# Minibinder variants against a DUF5076 domain-containing protein

The starting design is a 63-residue minibinder with a helix and several strands. It has no reliably modelled position on its target, a DUF5076 domain-containing protein from Hyphomicrobiales.

Target sequence: MARELAVPAAVTENGEFDEILRVWIGSDAVVTMQDFFGPNAQNWGMVLADVAMHIARMRLEQDDVPEIETLHALEDGYRGRMSEQFNIQHRSLTGRN

Starting design: NPFDAERADTLELDDGQIAELIRVADNGTLIYAYINPRGRRQYIFRHRLSPELLAAVRERLAQ

Backbone model:
């Protein structure tokens, strides 16, 4: 049974909001998104940055962790995950299998 | 491999729409797509977590 975040009434009662991204995490991750911005990927980047800032604020409010510490940890997680997916180039340049 | 054994060519959404499997990426991610009611192409990705993240998720779910 999936556990979903409740949708605020202000969003459901206002037809001017579009949901552009949902993420579920369990044994696997499931992500759904719509092609909202078309070719302008920078807009997706700005959305991701806003989410990162909200995560940092949540950690501050909840656990009294300085926002800059959370942002550094987020960057490390992001860079590490990106390196896992696209670091074949370094392996290819350094040697044979 | 659970993904290989449980892969489906289609995915039914809770509003009854059907997404079609359009690609299996090199990292094993399943990619489905359909045109949503707003007329936009919508994607659904299912992928494995890194071992580190999976462990963190399992610890949280056990609480």

All structures and binding effects here are computed predictions, not laboratory measurements. Each variant is built on and compared with the incumbent, the best design so far. Changes always refer to binder residues.

## Arg7Glu and Asn36Asp

Arg7Glu in a loop and Asn36Asp in the third strand are together disfavored by the calculation. Both make the binder more negative, but neither design docks convincingly, so contacts cannot explain the loss. The starting design remains the incumbent.

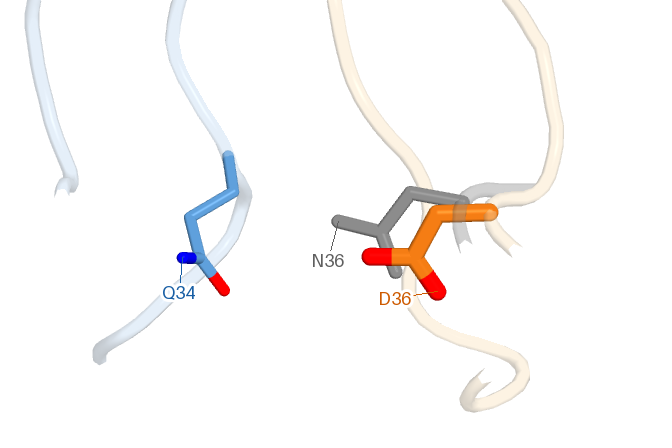
Asn36Asp near target Gln34, with the old side chain in gray, the new one in orange and target residues in blue. Throughout, dashed lines are the polar contacts of just the one model drawn; some don't hold up in repeat predictions, and the text doesn't count them.

## Arg38Phe

Arg38Phe underperforms in silico and is dropped. It replaces a flexible, positive loop residue with a hydrophobic ring. The binder's placement is uncertain before and after, leaving the cause open.

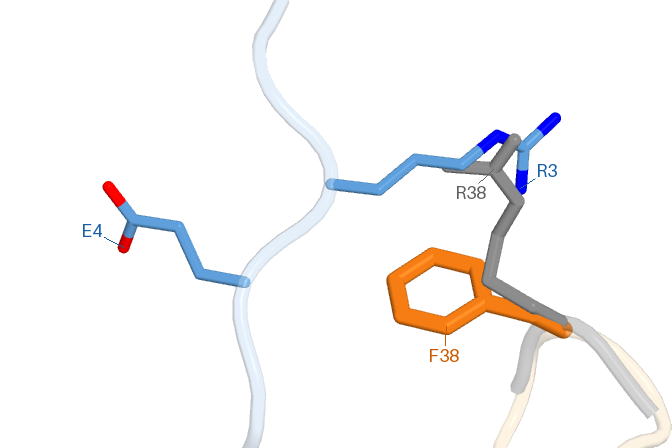
Arg38Phe with target Arg3 and Glu4, the old binder superimposed on the new pose.

## Leu49Phe

The calculation disfavors Leu49Phe, so leucine stays. This loop position remains hydrophobic while gaining bulk, but there is no dependable interface in which to judge the fit.

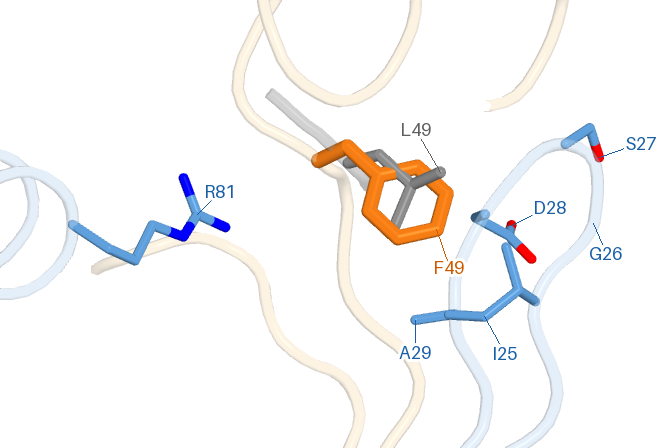
Leu49Phe with target Ile25, Gly26, Ser27, Asp28, Ala29 and Arg81.

## Thr10Glu

Thr10Glu performs about as well as the incumbent in silico and is not adopted. The added negative charge in the first strand leaves the docking unresolved.

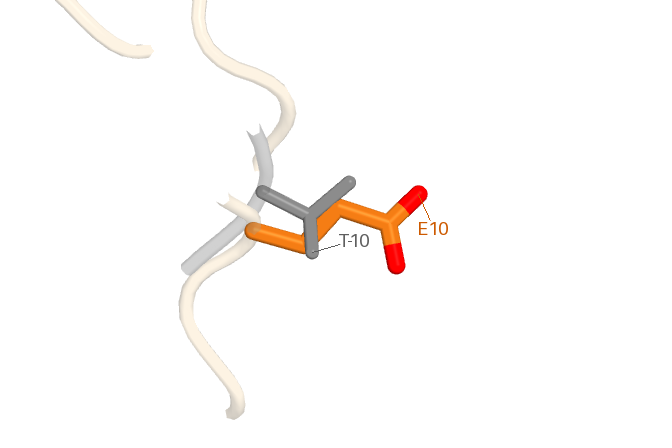
Thr10Glu, with no target residue near enough to draw.

## Ile44Met

With Ile44Met, the calculation shows no real preference. A flexible, unbranched side chain replaces a branched one in the fourth strand without settling the binder on the target. Isoleucine is retained.

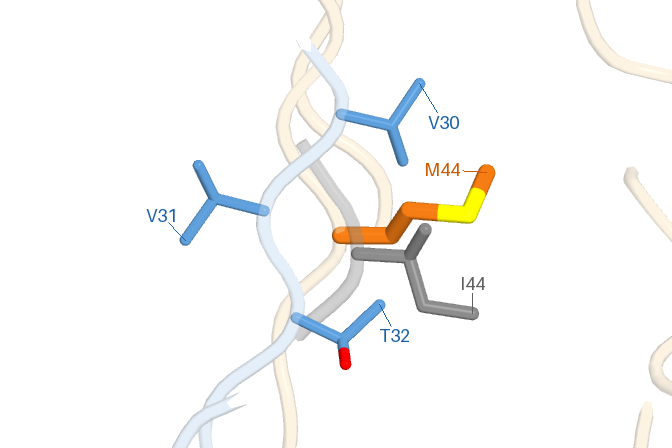
Ile44Met beside target Val30, Val31 and Thr32.

## Ile44Leu

Ile44Leu also comes out roughly level in silico and is set aside. Leucine keeps the volume of isoleucine but moves the branch away from the backbone. Placement stays uncertain, so the tie says little about what an interface would need here.

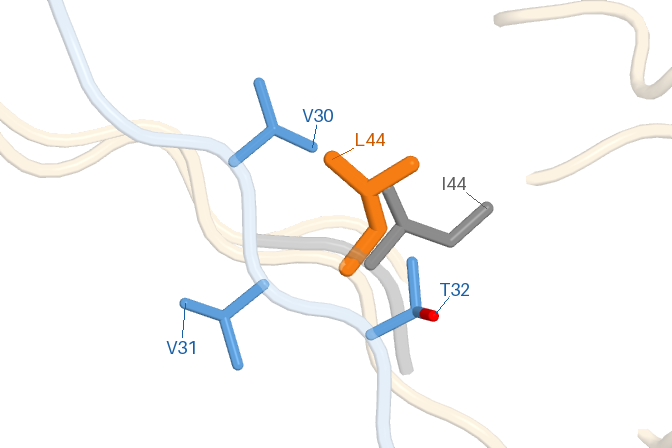
Ile44Leu beside target Val30, Val31 and Thr32.

## Leu61Ser

Leu61Ser is neither favored nor disfavored by the calculation. Making this residue near the helix end small and polar yields no clear binding mode, and the incumbent stands.

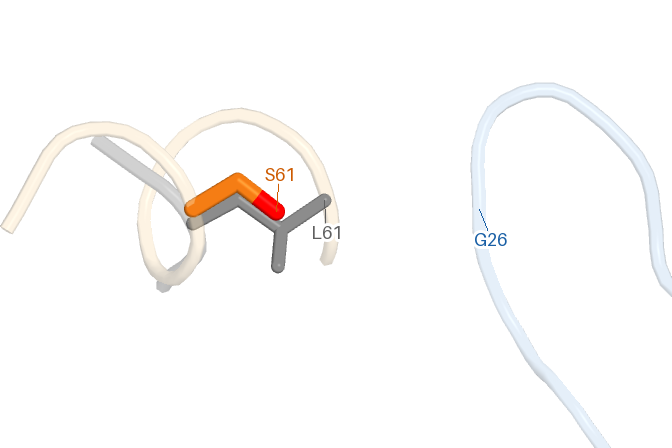
Leu61Ser near target Gly26.

## His47Phe

His47Phe outperforms the starting design in silico and becomes the incumbent. The previously unplaced binder now has a well-defined pose. Phe47, in the fourth strand, forms a backbone-to-backbone hydrogen bond with target Ala29 and rests against target Ala29 and Val31.

Histidine could make the same backbone bond, so the side chain is the likelier explanation. A nonpolar ring can cover these small hydrophobic residues without burying polar nitrogens, which may help the binder's strand pair with the target's.

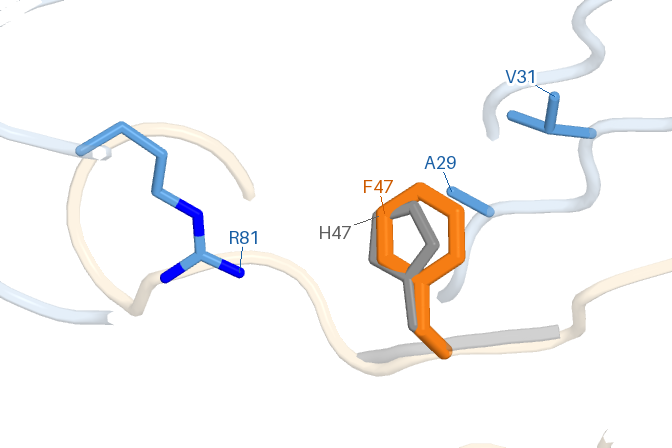
His47Phe with target Ala29, Val31 and Arg81.

## Leu49Phe and Val57Phe

Combining Leu49Phe with Val57Phe is strongly disfavored by the calculation, and both are discarded. In the incumbent, loop residue Leu49 touches target Ile25 and Asp28, while helix residue Val57 lies against target Ile25 and Gly26. With the two rings, the defined pose disappears. Crowding around target Ile25 is a plausible cause, though the blame cannot be divided between the changes.

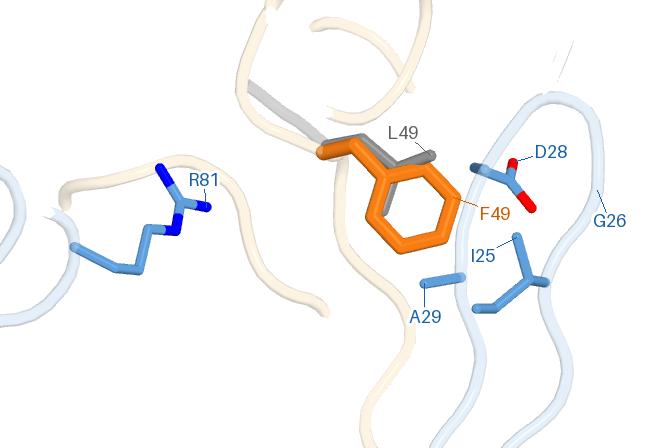
Leu49Phe with target Ile25, Gly26, Asp28, Ala29 and Arg81.

## Arg48Lys

Arg48Lys essentially ties with the incumbent in silico and is not carried forward. Loop residue Arg48 has a backbone hydrogen bond to target Arg81, whereas lysine keeps the positive charge but only grazes target Asp28 and Arg81. That hydrogen bond appears to matter little.

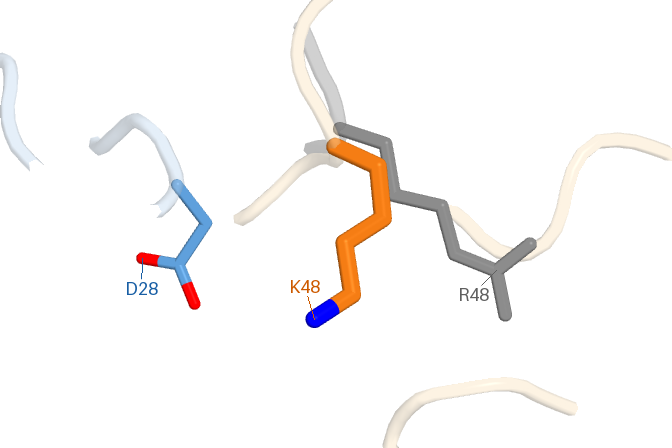
Arg48Lys near target Asp28.

## Leu54Phe and Val57Leu

Together, Leu54Phe and Val57Leu underperform in silico, leaving the incumbent in place. Leu54 contacts target Ser27, and Val57 contacts target Ile25 and Gly26. Once both are enlarged, the binder can no longer be placed reliably. The extra bulk may keep the helix from sitting close to the target, but this pair cannot show which change is responsible.

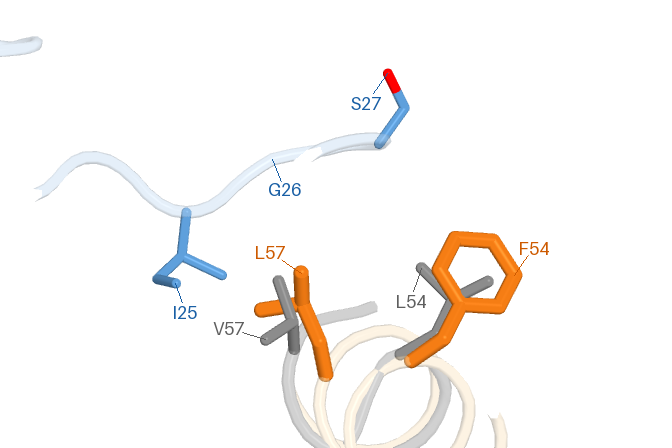
Val57Leu and Leu54Phe with target Ile25, Gly26 and Ser27.

## Glu20Lys

The calculation favors Glu20Lys, which joins Phe47 in the new incumbent. Neither glutamate nor lysine at this second-strand position touches the target consistently, so contacts do not explain the gain. The charge reversal might suit the acidic target from a distance, or it might act on the binder's own fold.

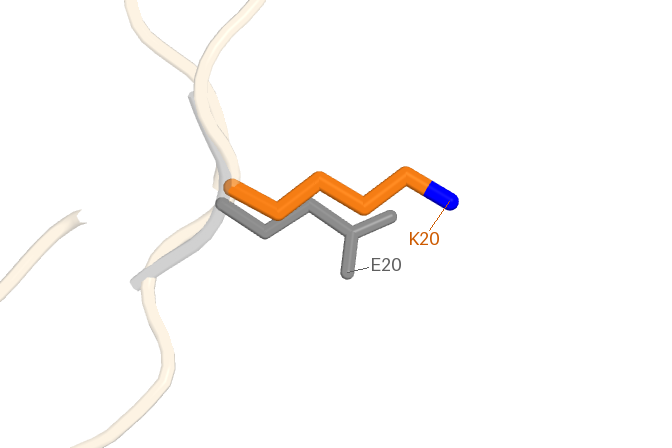
Glu20Lys, with no target residue within drawing range.

## Phe45Gly

Phe45Gly is disfavored by the calculation and is not kept. Phe45, in the fourth strand, hydrogen-bonds backbone to backbone with target Val31 and lays its ring on target Val31 and Met33. Glycine preserves the bond but gives up the hydrophobic contacts, and a new contact between binder Ser50 and target Arg81 does not compensate.

Backbone pairing alone thus seems to be worth less than pairing covered by a nonpolar side chain. Glycine's flexibility may also weaken the strand.

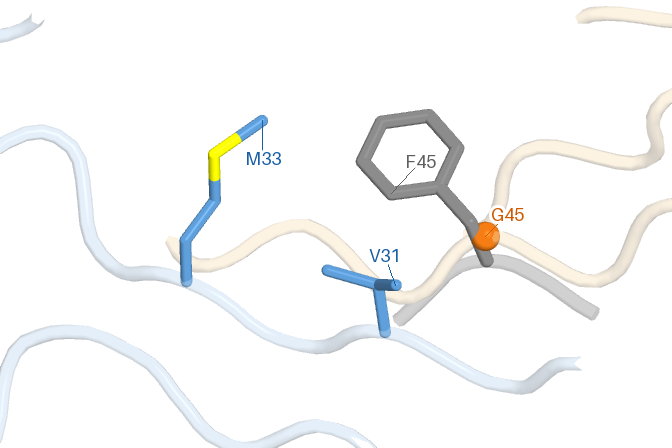
Phe45Gly with target Val31 and Met33.

## Val57Leu

On its own, Val57Leu underperforms in silico, so valine stays. Valine reaches both Ile25 and Gly26 of the target, while leucine touches only Gly26. Further along the helix, binder Leu53 loses target Ile25 and binder Leu54 loses target Ser27, although binder Ser50 gains target Arg81.

The longer side chain probably props the helix away from the target, where Gly26 allows a close approach. This fits both earlier variants that enlarge position 57.

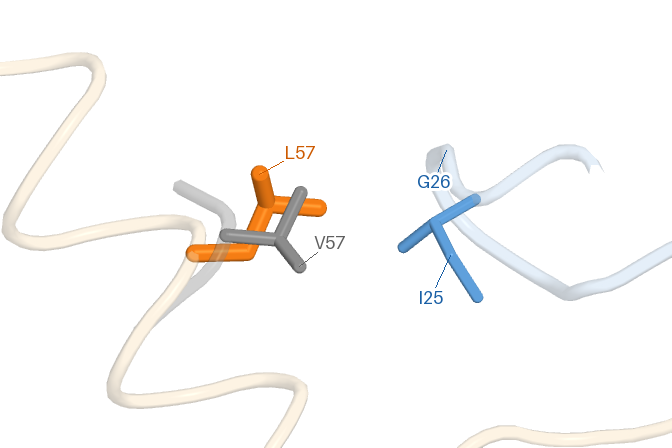
Val57Leu with target Ile25 and Gly26.

## Arg40Gln and Arg41Tyr

The variant carrying Arg40Gln and Arg41Tyr underperforms by a wide margin in silico and is discarded. In the incumbent's fourth strand, Arg40 forms a salt bridge with target Asp18, hydrogen-bonds to target Gln34, and lies against target Gln34 and Phe36. Arg41 pairs through its backbone with target Asp35. The variant has no trustworthy pose.

Shorter, neutral glutamine cannot form the salt bridge, which may account for part of the loss. However, the changes are not separated, and both remove positive charge near target aspartates.

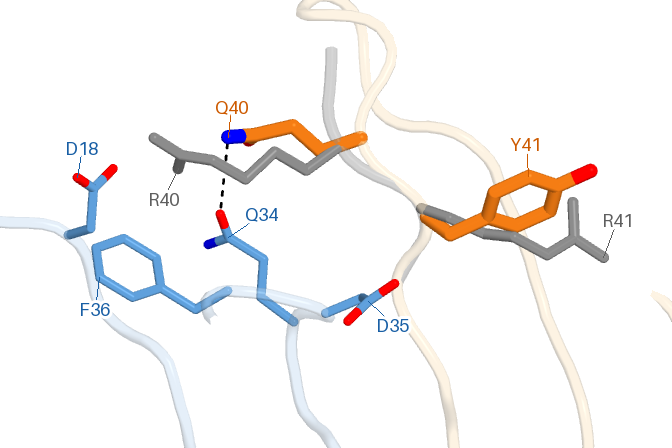
Arg40Gln and Arg41Tyr with target Asp18, Gln34, Asp35 and Phe36.

## Arg38Met and Tyr43His

The calculation disfavors Arg38Met with Tyr43His, and neither is retained. Loop residue Arg38 forms a second salt bridge with target Asp18, while methionine only brushes target Asp18 and Gln34. In the fourth strand, His43 keeps the backbone hydrogen bonds that Tyr43 makes with target Thr32 and Met33. The missing salt bridge is the more visible explanation, but an effect of the histidine cannot be excluded.

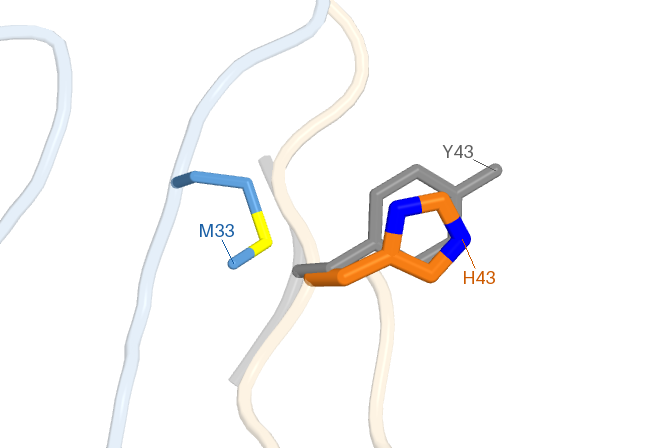
Tyr43His beside target Met33.

## Gln42Val and Leu54Tyr

Gln42Val with Leu54Tyr outperforms the incumbent in silico, and both are kept. In the fourth strand, Val42 maintains contact with target Gln34 but lacks glutamine's hydrogen bond to target Thr32. On the helix, Tyr54 meets target Ser27, as leucine does. Hydrogen bonds from binder Asn36 to target Gln34 and from the backbone of binder Tyr43 to target Thr32 also disappear.

These contacts do not explain the gain, and neither change can be credited alone. Valine's preference for strands may steady the pairing, and tyrosine may offer a broader, partly polar surface to the target loop.

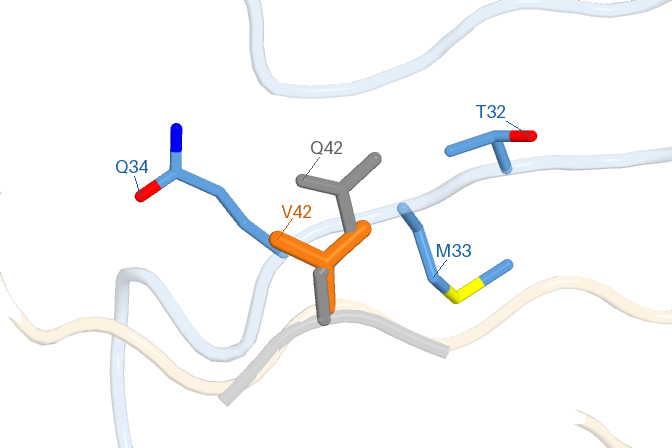
Gln42Val with target Thr32, Met33 and Gln34.

## The final design

This last variant is the best overall, combining Glu20Lys, Gln42Val, His47Phe and Leu54Tyr. It far outperforms the starting design in silico and has a confidently predicted interface.

Final design: NPFDAERADTLELDDGQIAKLIRVADNGTLIYAYINPRGRRVYIFRFRLSPELYAAVRERLAQ

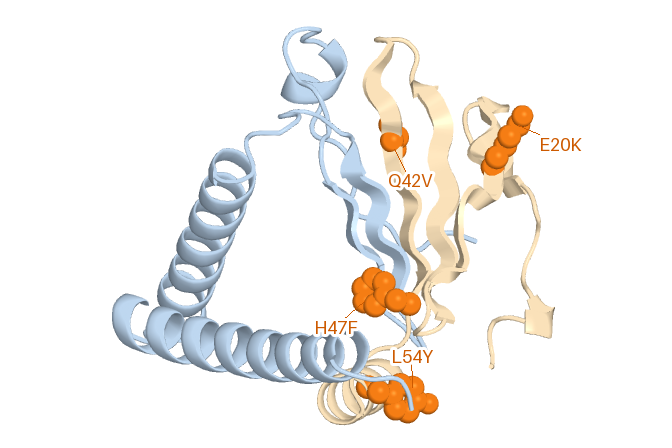
The final complex, with the target in pale blue, the binder in pale orange and side chains that differ from the start as orange spheres.

## What this target wants from a binder

The predictions favor a binder that pairs a strand with the target's. Binder positions 41, 43, 45 and 47 make backbone hydrogen bonds with target Asp35, Met33, Val31 and Ala29, respectively. Large nonpolar side chains suit positions 45 and 47, covering target Met33, Val31 and Ala29. Phenylalanine is preferred to glycine at 45 and to histidine at 47. Binder Val42 and Ile44 add contacts with target Gln34 and Thr32.

Positive side chains flank this pairing in the model. Binder Arg38 and Arg40 form salt bridges with target Asp18, and binder Arg46 forms one with target Asp28. Every variant that replaces Arg38 or Arg40 is disfavored, though only paired changes test them in a defined pose. Lysine is also favored over glutamate at position 20, for reasons the contacts do not reveal.

Around target Ile25 and Gly26, the predictions favor a close aliphatic fit from binder Leu49, Leu53 and Val57. Nearby position 54 accommodates tyrosine against target Ser27, at least alongside Val42. The calculations argue against enlarging position 57, placing phenylalanine at 49, stripping the strand of its hydrophobic cover, or removing the positive charges that face target Asp18.